Mutating a nanobody against a Burkholderia acyl carrier protein

The target was the acyl carrier protein of Burkholderia pseudomallei.

Target sequence: SASPAASPPQPGDAPAPARLHAYLRDKLSQVLKLPPERIETDASFASYGVDSIMAMALITALEKELGSLPKTLFFEHESIEELGEYLLERQGQERACHASNV

Starting nanobody, numbered sequentially along the chain: QVQLVESGGGLVQAGGSLKVSCAASGRTLSDLSVAWFRQAPGKEREFVSGIYRYGTIKYADSVKGRFTISRDNTKNTVSLQMDSLKPEDTAVYYCAALEPGKTKIRRAEKMDYWGQGTQVTVSS

Computed backbone of the complex, before any changes:
Amino acid sequence: SASPAASPPQPGDAPAPARLHAYLRDKLSQVLKLPPERIETDASFASYGVDSIMAMALITALEKELGSLPKTLFFEHESIEELGEYLLERQGQERACHASNV
Amino acid sequence: QVQLVESGGGLVQAGGSLKVSCAASGRTLSDLSVAWFRQAPGKEREFVSGIYRYGTIKYADSVKGRFTISRDNTKNTVSLQMDSLKPEDTAVYYCAALEPGKTKIRRAEKMDYWGQGTQVTVSS
């Protein structure tokens, strides 16, 4: 049976970086087949053996919840902390854009 | 047009403390990721500490536990409290910043803005 997918962070929840880091750690845990506590948020993805094939699998999994993402995501952002910062900024821009259009 | 200005450098005895601050004009620092770099004579500029726009904090291993980065949105400053200073901490300290969406906070060559630097000298 499938576990419920972890949701991306929402405004007003726990501090956004921590919640997003936990979400990303869970996704990496699933693909890497490692317990989440073995995944450090500041370690490079390459240190866990993430190659281009695995990166595309991770992107595909993230796109189910976050929409279209650059194919270079895991090379441009080399740790959970870097990726989290990028994703938070993207989320903030999307919300600012929608607010401007009201 | 963003201008970053460091202050608070000086001469201090080993074991002492010093606080350097980075102020910005033309931009709100809480909208940027901000980092401190340092350059000792004859060495390359190296990452010291940084604070991402959304609050994640990073330290170089050599300063972890001795330095504390903080952001004061009321004063539009980012500061680095440096405790237990050692002669090897002697360097020019630079404030640097990244535009939103850029995440390479440890990479000096990726920084969008630089301050002029402030000298910190730790005497033995």

All structures and outcomes described here were computed, and none was measured in an experiment.

The first round made S33I in the binder's CDR1, where the serine only grazed target E85. The modelled interface was about as good as before, so the parent sequence was kept. The isoleucine found no lasting contact. Binder Y52 gained a hydrogen bond to target E82 while binder K104 lost its salt bridge to it, shifts that may have offset each other.

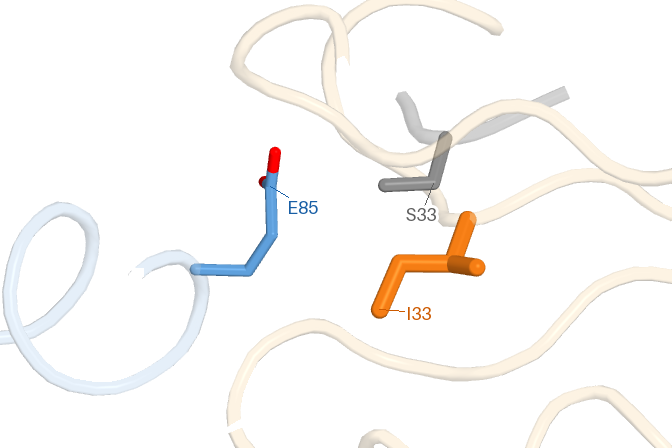
S33I beside target E85, with the old side chain gray, the new one orange and target residues blue. Here and below, any dashes link polar atoms that lie close in one sampled model; the description keeps to bonds found in a majority of the models.

Next came K104P in CDR3. The lysine formed salt bridges with target E78 and E82, lay against E82 and hydrogen bonded to the E76 backbone. The mutation was predicted to impair binding severely. Proline made no stable contact, and binder R53 also lost its backbone hydrogen bond to target E85. Besides removing the charge, proline probably constrained the loop unfavorably.

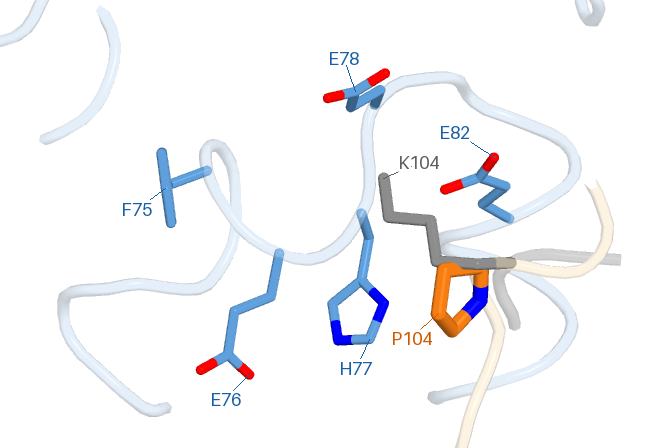
K104P with target F75, E76, H77, E78 and E82.

The third round tried T56I in CDR2, where the threonine rested against target H21 and E81. This variant underperformed in silico. Isoleucine kept both contacts and added target P17, while binder K104 no longer packed against target E82. The contacts did not clearly explain the result.

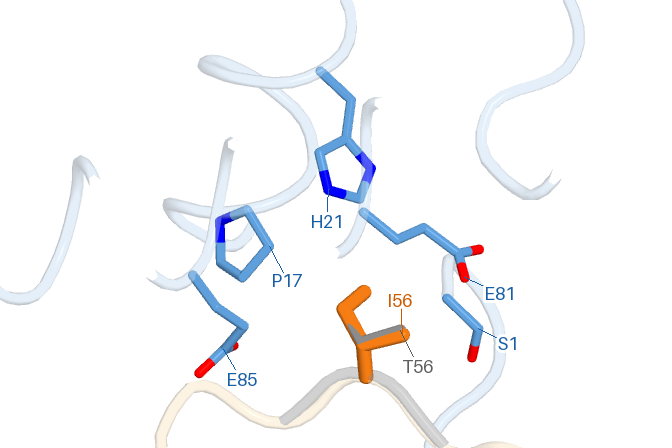
T56I near target P17, H21 and E81, with the old binder laid onto the new pose.

Y52N, also in CDR2, replaced a tyrosine that lay against target E85. The modelled interface deteriorated sharply. The nanobody could no longer be placed reliably on the target, so there were no new contacts to read. Presumably the ring supplied a packing surface that the small, polar asparagine could not.

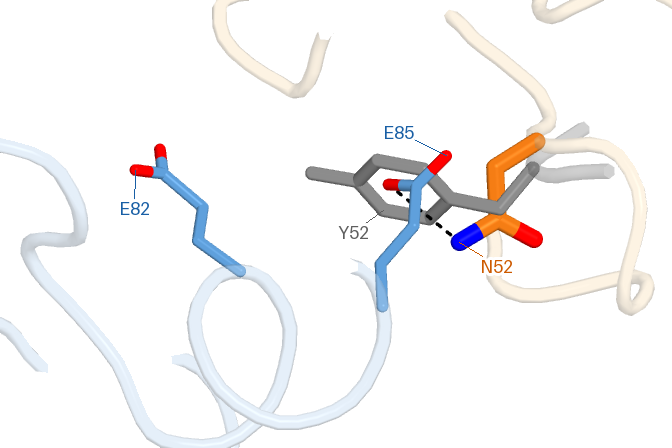
Y52N with target E82 and E85.

The fifth round combined S33N, P100R, T103R and K104H. In the parent sequence, S33 brushed target E85, P100 touched target E89, and K104 paired with target E78 and E82. Binder T103 hydrogen bonded to target H77 and sat among H77, E82, E85 and Y86. The combination was expected to be a much weaker binder. It gave no trustworthy model of the complex, and the loss could not be assigned to any one mutation.

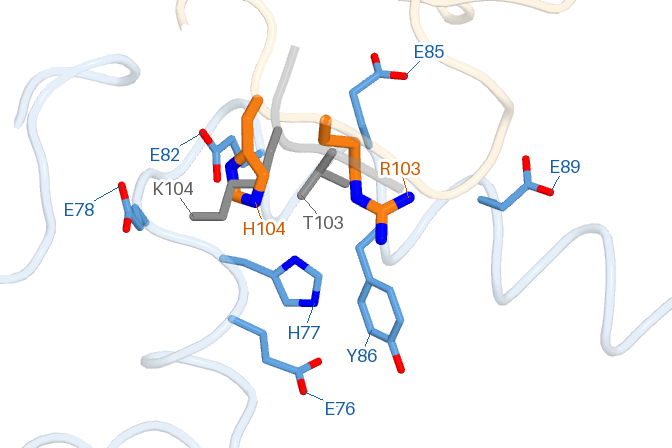
T103R and K104H among target H77, E78, E82, E85 and Y86.

K104Y put an aromatic ring in place of the binder lysine that bridged target E78 and E82. It was predicted to impair binding. The tyrosine never settled against the target, and new hydrogen bonds from binder Y52 to target E82 and from the binder T56 backbone to target E85 apparently did not make up for the lost charge pairing.

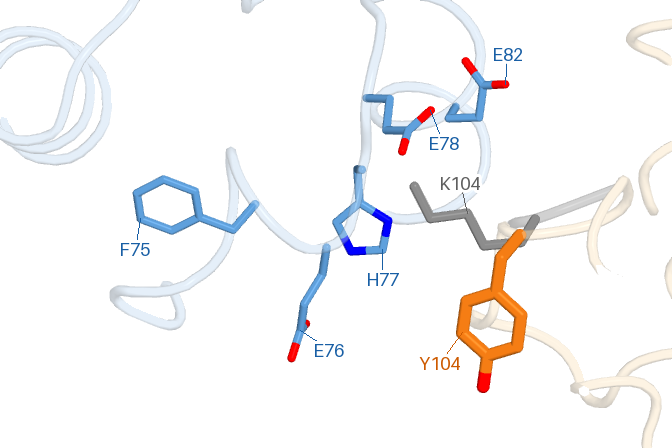
K104Y with target F75, E76, H77, E78 and E82.

K104H was then tried alone, replacing the same lysine with its salt bridges and its hydrogen bond to the target E76 backbone. The variant underperformed the parent sequence in silico. Histidine preserved that hydrogen bond and leaned on E76, but formed neither salt bridge. Being shorter and mostly neutral, it was probably a poor match for this acidic patch.

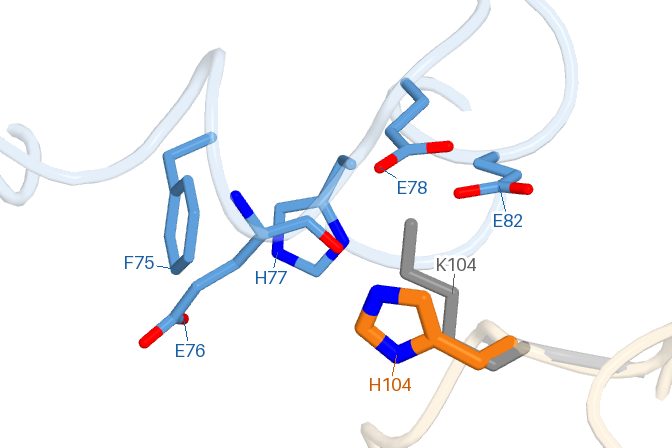
K104H with target F75, E76, H77, E78 and E82.

The eighth round, still on the starting sequence, made K58S in CDR2. This lysine formed salt bridges with target D42 and E81 and packed against E81. The modelled interface improved, and the variant became the parent sequence. Serine hydrogen bonded to E81, binder Y52 now packed against that glutamate too, and binder R106 formed a salt bridge with target D42. The smaller side chain may have let its neighbors settle closer, enough to outweigh some lost CDR3 packing and the approach of binder D61 to the like-charged D42.

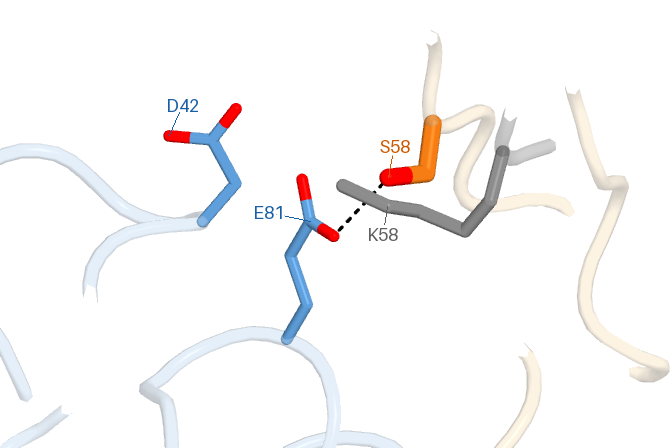
K58S with target D42 and E81.

Y54I changed a CDR2 tyrosine that lay across target E85, L88 and E89, hydrogen bonding to E89 and, through its backbone, to E85. The result was expected to be a weaker binder. Isoleucine retained the E85 and L88 contacts but lost both interactions with E89, and binder K104 lost its salt bridge to target E82. The reach and hydroxyl of tyrosine seemed to offer something that a purely hydrophobic side chain did not.

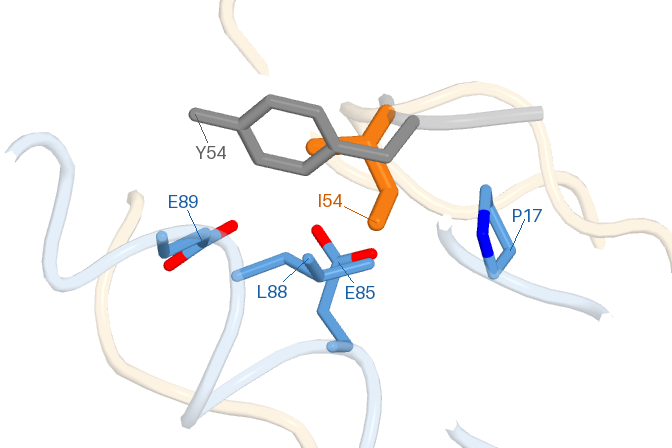
Y54I with target P17, E85, L88 and E89.

The tenth round made K104R, at the binder lysine that engaged target E78, E82 and the E76 backbone. Predicted binding was essentially unchanged, and the lysine stayed. Arginine kept these interactions, added a hydrogen bond to the target F75 backbone and packed against E76 and E78. Set beside proline, tyrosine and histidine, this suggested that a long, positively charged side chain was what counted, with the extra contacts adding little.

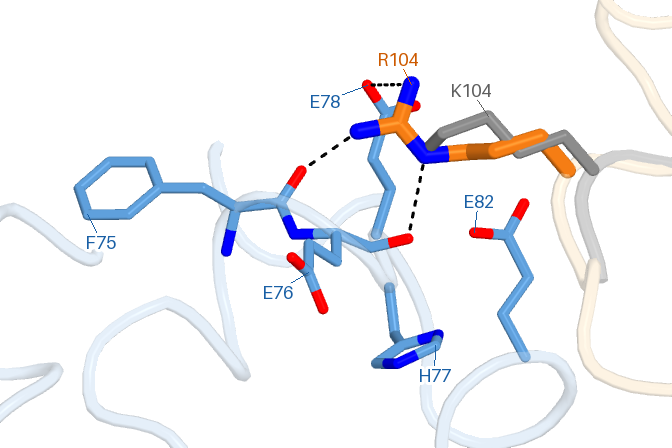
K104R with target F75, E76, H77, E78 and E82.

R106K exchanged the CDR3 arginine that paired with target D42. The variant performed on a par with the parent sequence in silico and was not carried forward. Lysine only skimmed target D42 and E81, while binder K104 regained its packing against target E82. Either the D42 salt bridge was worth little or that packing compensated for it.

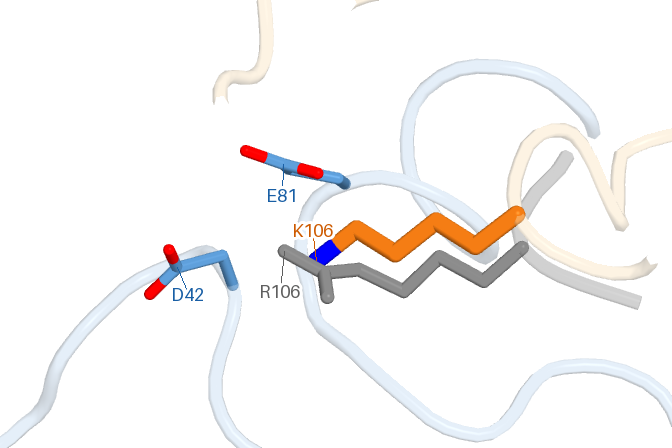
R106K with target D42 and E81.

Its neighbor was changed next, by R107K. In the parent sequence this arginine formed a salt bridge with target E78. The modelled interface neither improved nor deteriorated, and the arginine was retained. Lysine made no persistent contact, so that bridge appeared dispensable, perhaps because binder K104 already paired with the same glutamate.

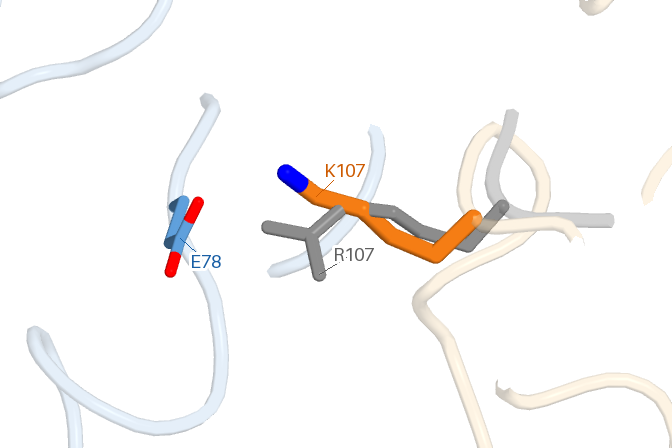
R107K with target E78.

The thirteenth round combined R53K in CDR2 with G101L, K102R and K104R in CDR3. Binder R53 had a salt bridge to target E89 and a backbone hydrogen bond to target E85. G101 just reached target E89, K102 had no regular partner, and K104 held target E76, E78 and E82. The variant outperformed the parent sequence in silico, and all four mutations were carried forward.

Binder K53 kept the arginine's interactions, and R102 remained unengaged. L101 now packed against target Y86, E89 and Q93. R104 lay along target E76, E78 and E82 and hydrogen bonded to the F75 and E76 backbones, keeping a salt bridge only to E78. Binder Y52 and T103 also gained contacts with target E82, and P100 with target E89. Leucine covering helix surface that glycine had left bare was a plausible explanation, especially as K104R alone had been neutral, but no variant isolated it.

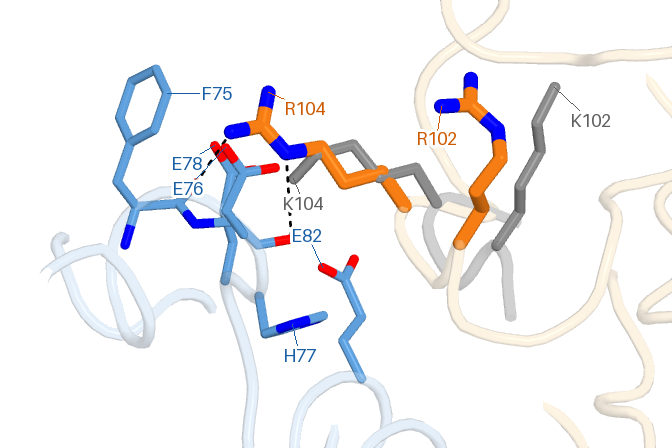
K104R and K102R with target F75, E76, H77, E78 and E82.

S58Y then replaced the binder serine that hydrogen bonded to target E81. It was predicted to impair binding greatly. Tyrosine rested on target D42 and gave up the E81 hydrogen bond. The salt bridge from the binder's framework K64 to D42 disappeared, as did the packing of binder Y52 against target E82. Since serine had also beaten lysine here, the position seemed to suit a small polar residue that left room for its neighbors.

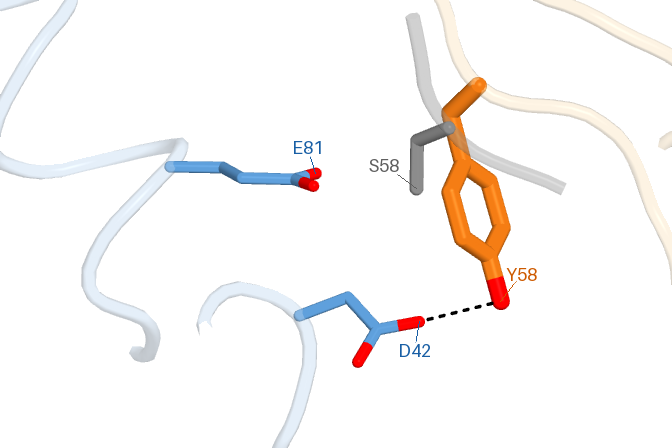
S58Y with target D42 and E81.

The fifteenth round made S33L, at the CDR1 serine that still had only a glancing contact with target E85. This was expected to be a stronger binder, and it became the parent sequence. Leucine packed against E85, although binder Y54 lost its own contacts with that residue. Leucine's branch, farther from the backbone than isoleucine's, may have been better placed to meet the aliphatic part of the glutamate. Isoleucine had been tried in a different parent sequence, however, so shape was not the only difference.

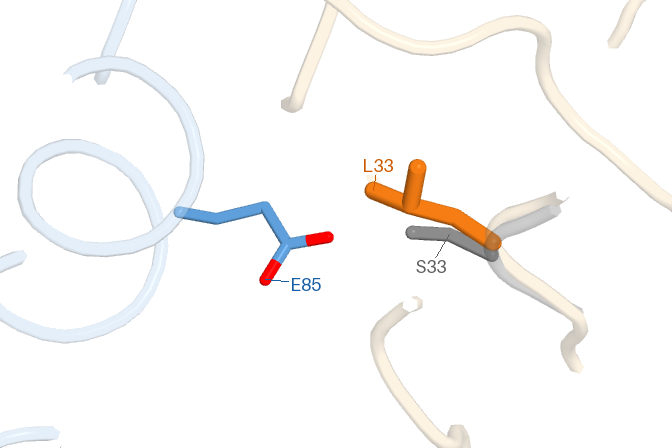
S33L with target E85.

L33N, Y52D, T56V and R107T were then made together. Binder L33 touched target E85, Y52 spanned target E81, E82 and E85, T56 met target H21 and E81, and R107 paired with target E78. The variant underperformed by a wide margin in silico, and no dependable binding mode emerged. An aspartate among those glutamates would probably be repelled, and losing Y52 had been costly before, but the four effects could not be separated.

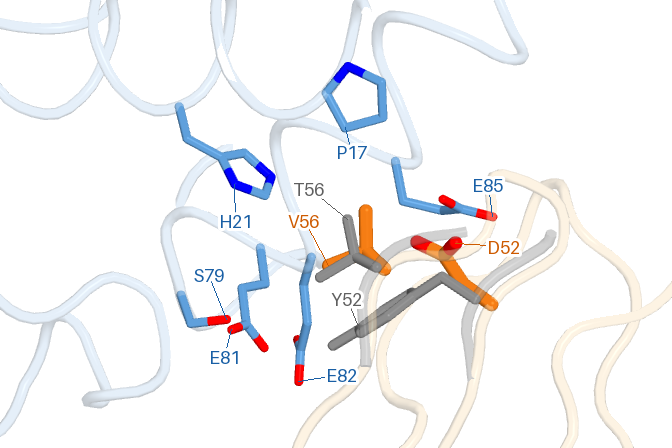
T56V and Y52D near target H21, E81, E82 and E85, with the variant laid onto the earlier design's pose.

The seventeenth round made T103M in CDR3. The threonine nestled among target H77, E82, E85 and Y86, hydrogen bonding to H77 and the E82 backbone. The modelled interface deteriorated badly. Methionine still packed against E82, E85 and Y86 and reached E89, but made neither hydrogen bond. Binder L33, Y52 and L101 each lost packing as well, which suggested that the longer side chain disturbed the fit around a snug, polar site.

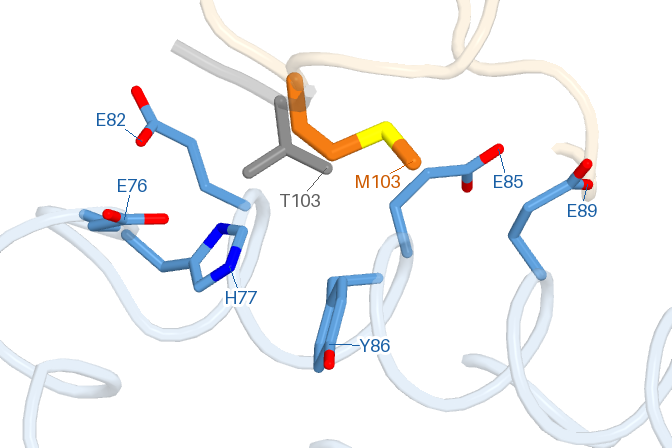
T103M among target H77, E82, E85, Y86 and E89.

The best design was the one from the fifteenth round, carrying S33L, R53K, K58S, G101L, K102R and K104R. Its interface was modelled with confidence, and it was expected to be a much stronger binder than the starting nanobody.

Final sequence: QVQLVESGGGLVQAGGSLKVSCAASGRTLSDLLVAWFRQAPGKEREFVSGIYKYGTISYADSVKGRFTISRDNTKNTVSLQMDSLKPEDTAVYYCAALEPLRTRIRRAEKMDYWGQGTQVTVSS

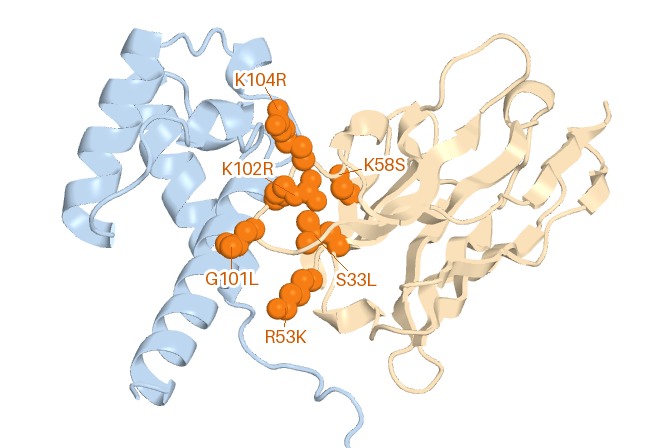
The whole final complex, with the target pale blue, the binder pale orange and the side chains that differ from the start as orange spheres.

Against this acidic surface, the predictions favored a binder that packed closely along the target helix from E81 to Q93 and placed positive charge selectively. They preferred tyrosine at binder position 52, over target E81, E82 and E85, and at 54, where it reached target L88 and E89. They also favored a small hydrogen-bonding residue at 58 (serine, to target E81) and at 103 (threonine, to target H77 and E82), and lysine or arginine at 104, facing target E78 and E82. Leucine at 33 helped, while leucine at 101 was supported only as part of a combination. Binder position 53 paired with target E89 as either arginine or lysine, and 106 and 107 each tolerated lysine despite losing a salt bridge.

The predictions disfavored removing the charge at binder position 104, above all with proline, giving up the ring at 52 or 54, adding bulk at 58 or 103, and exchanging threonine for isoleucine at 56. Nor did they reward every salt bridge, since at 58 a serine did better than a lysine paired with the target's acidic side chains.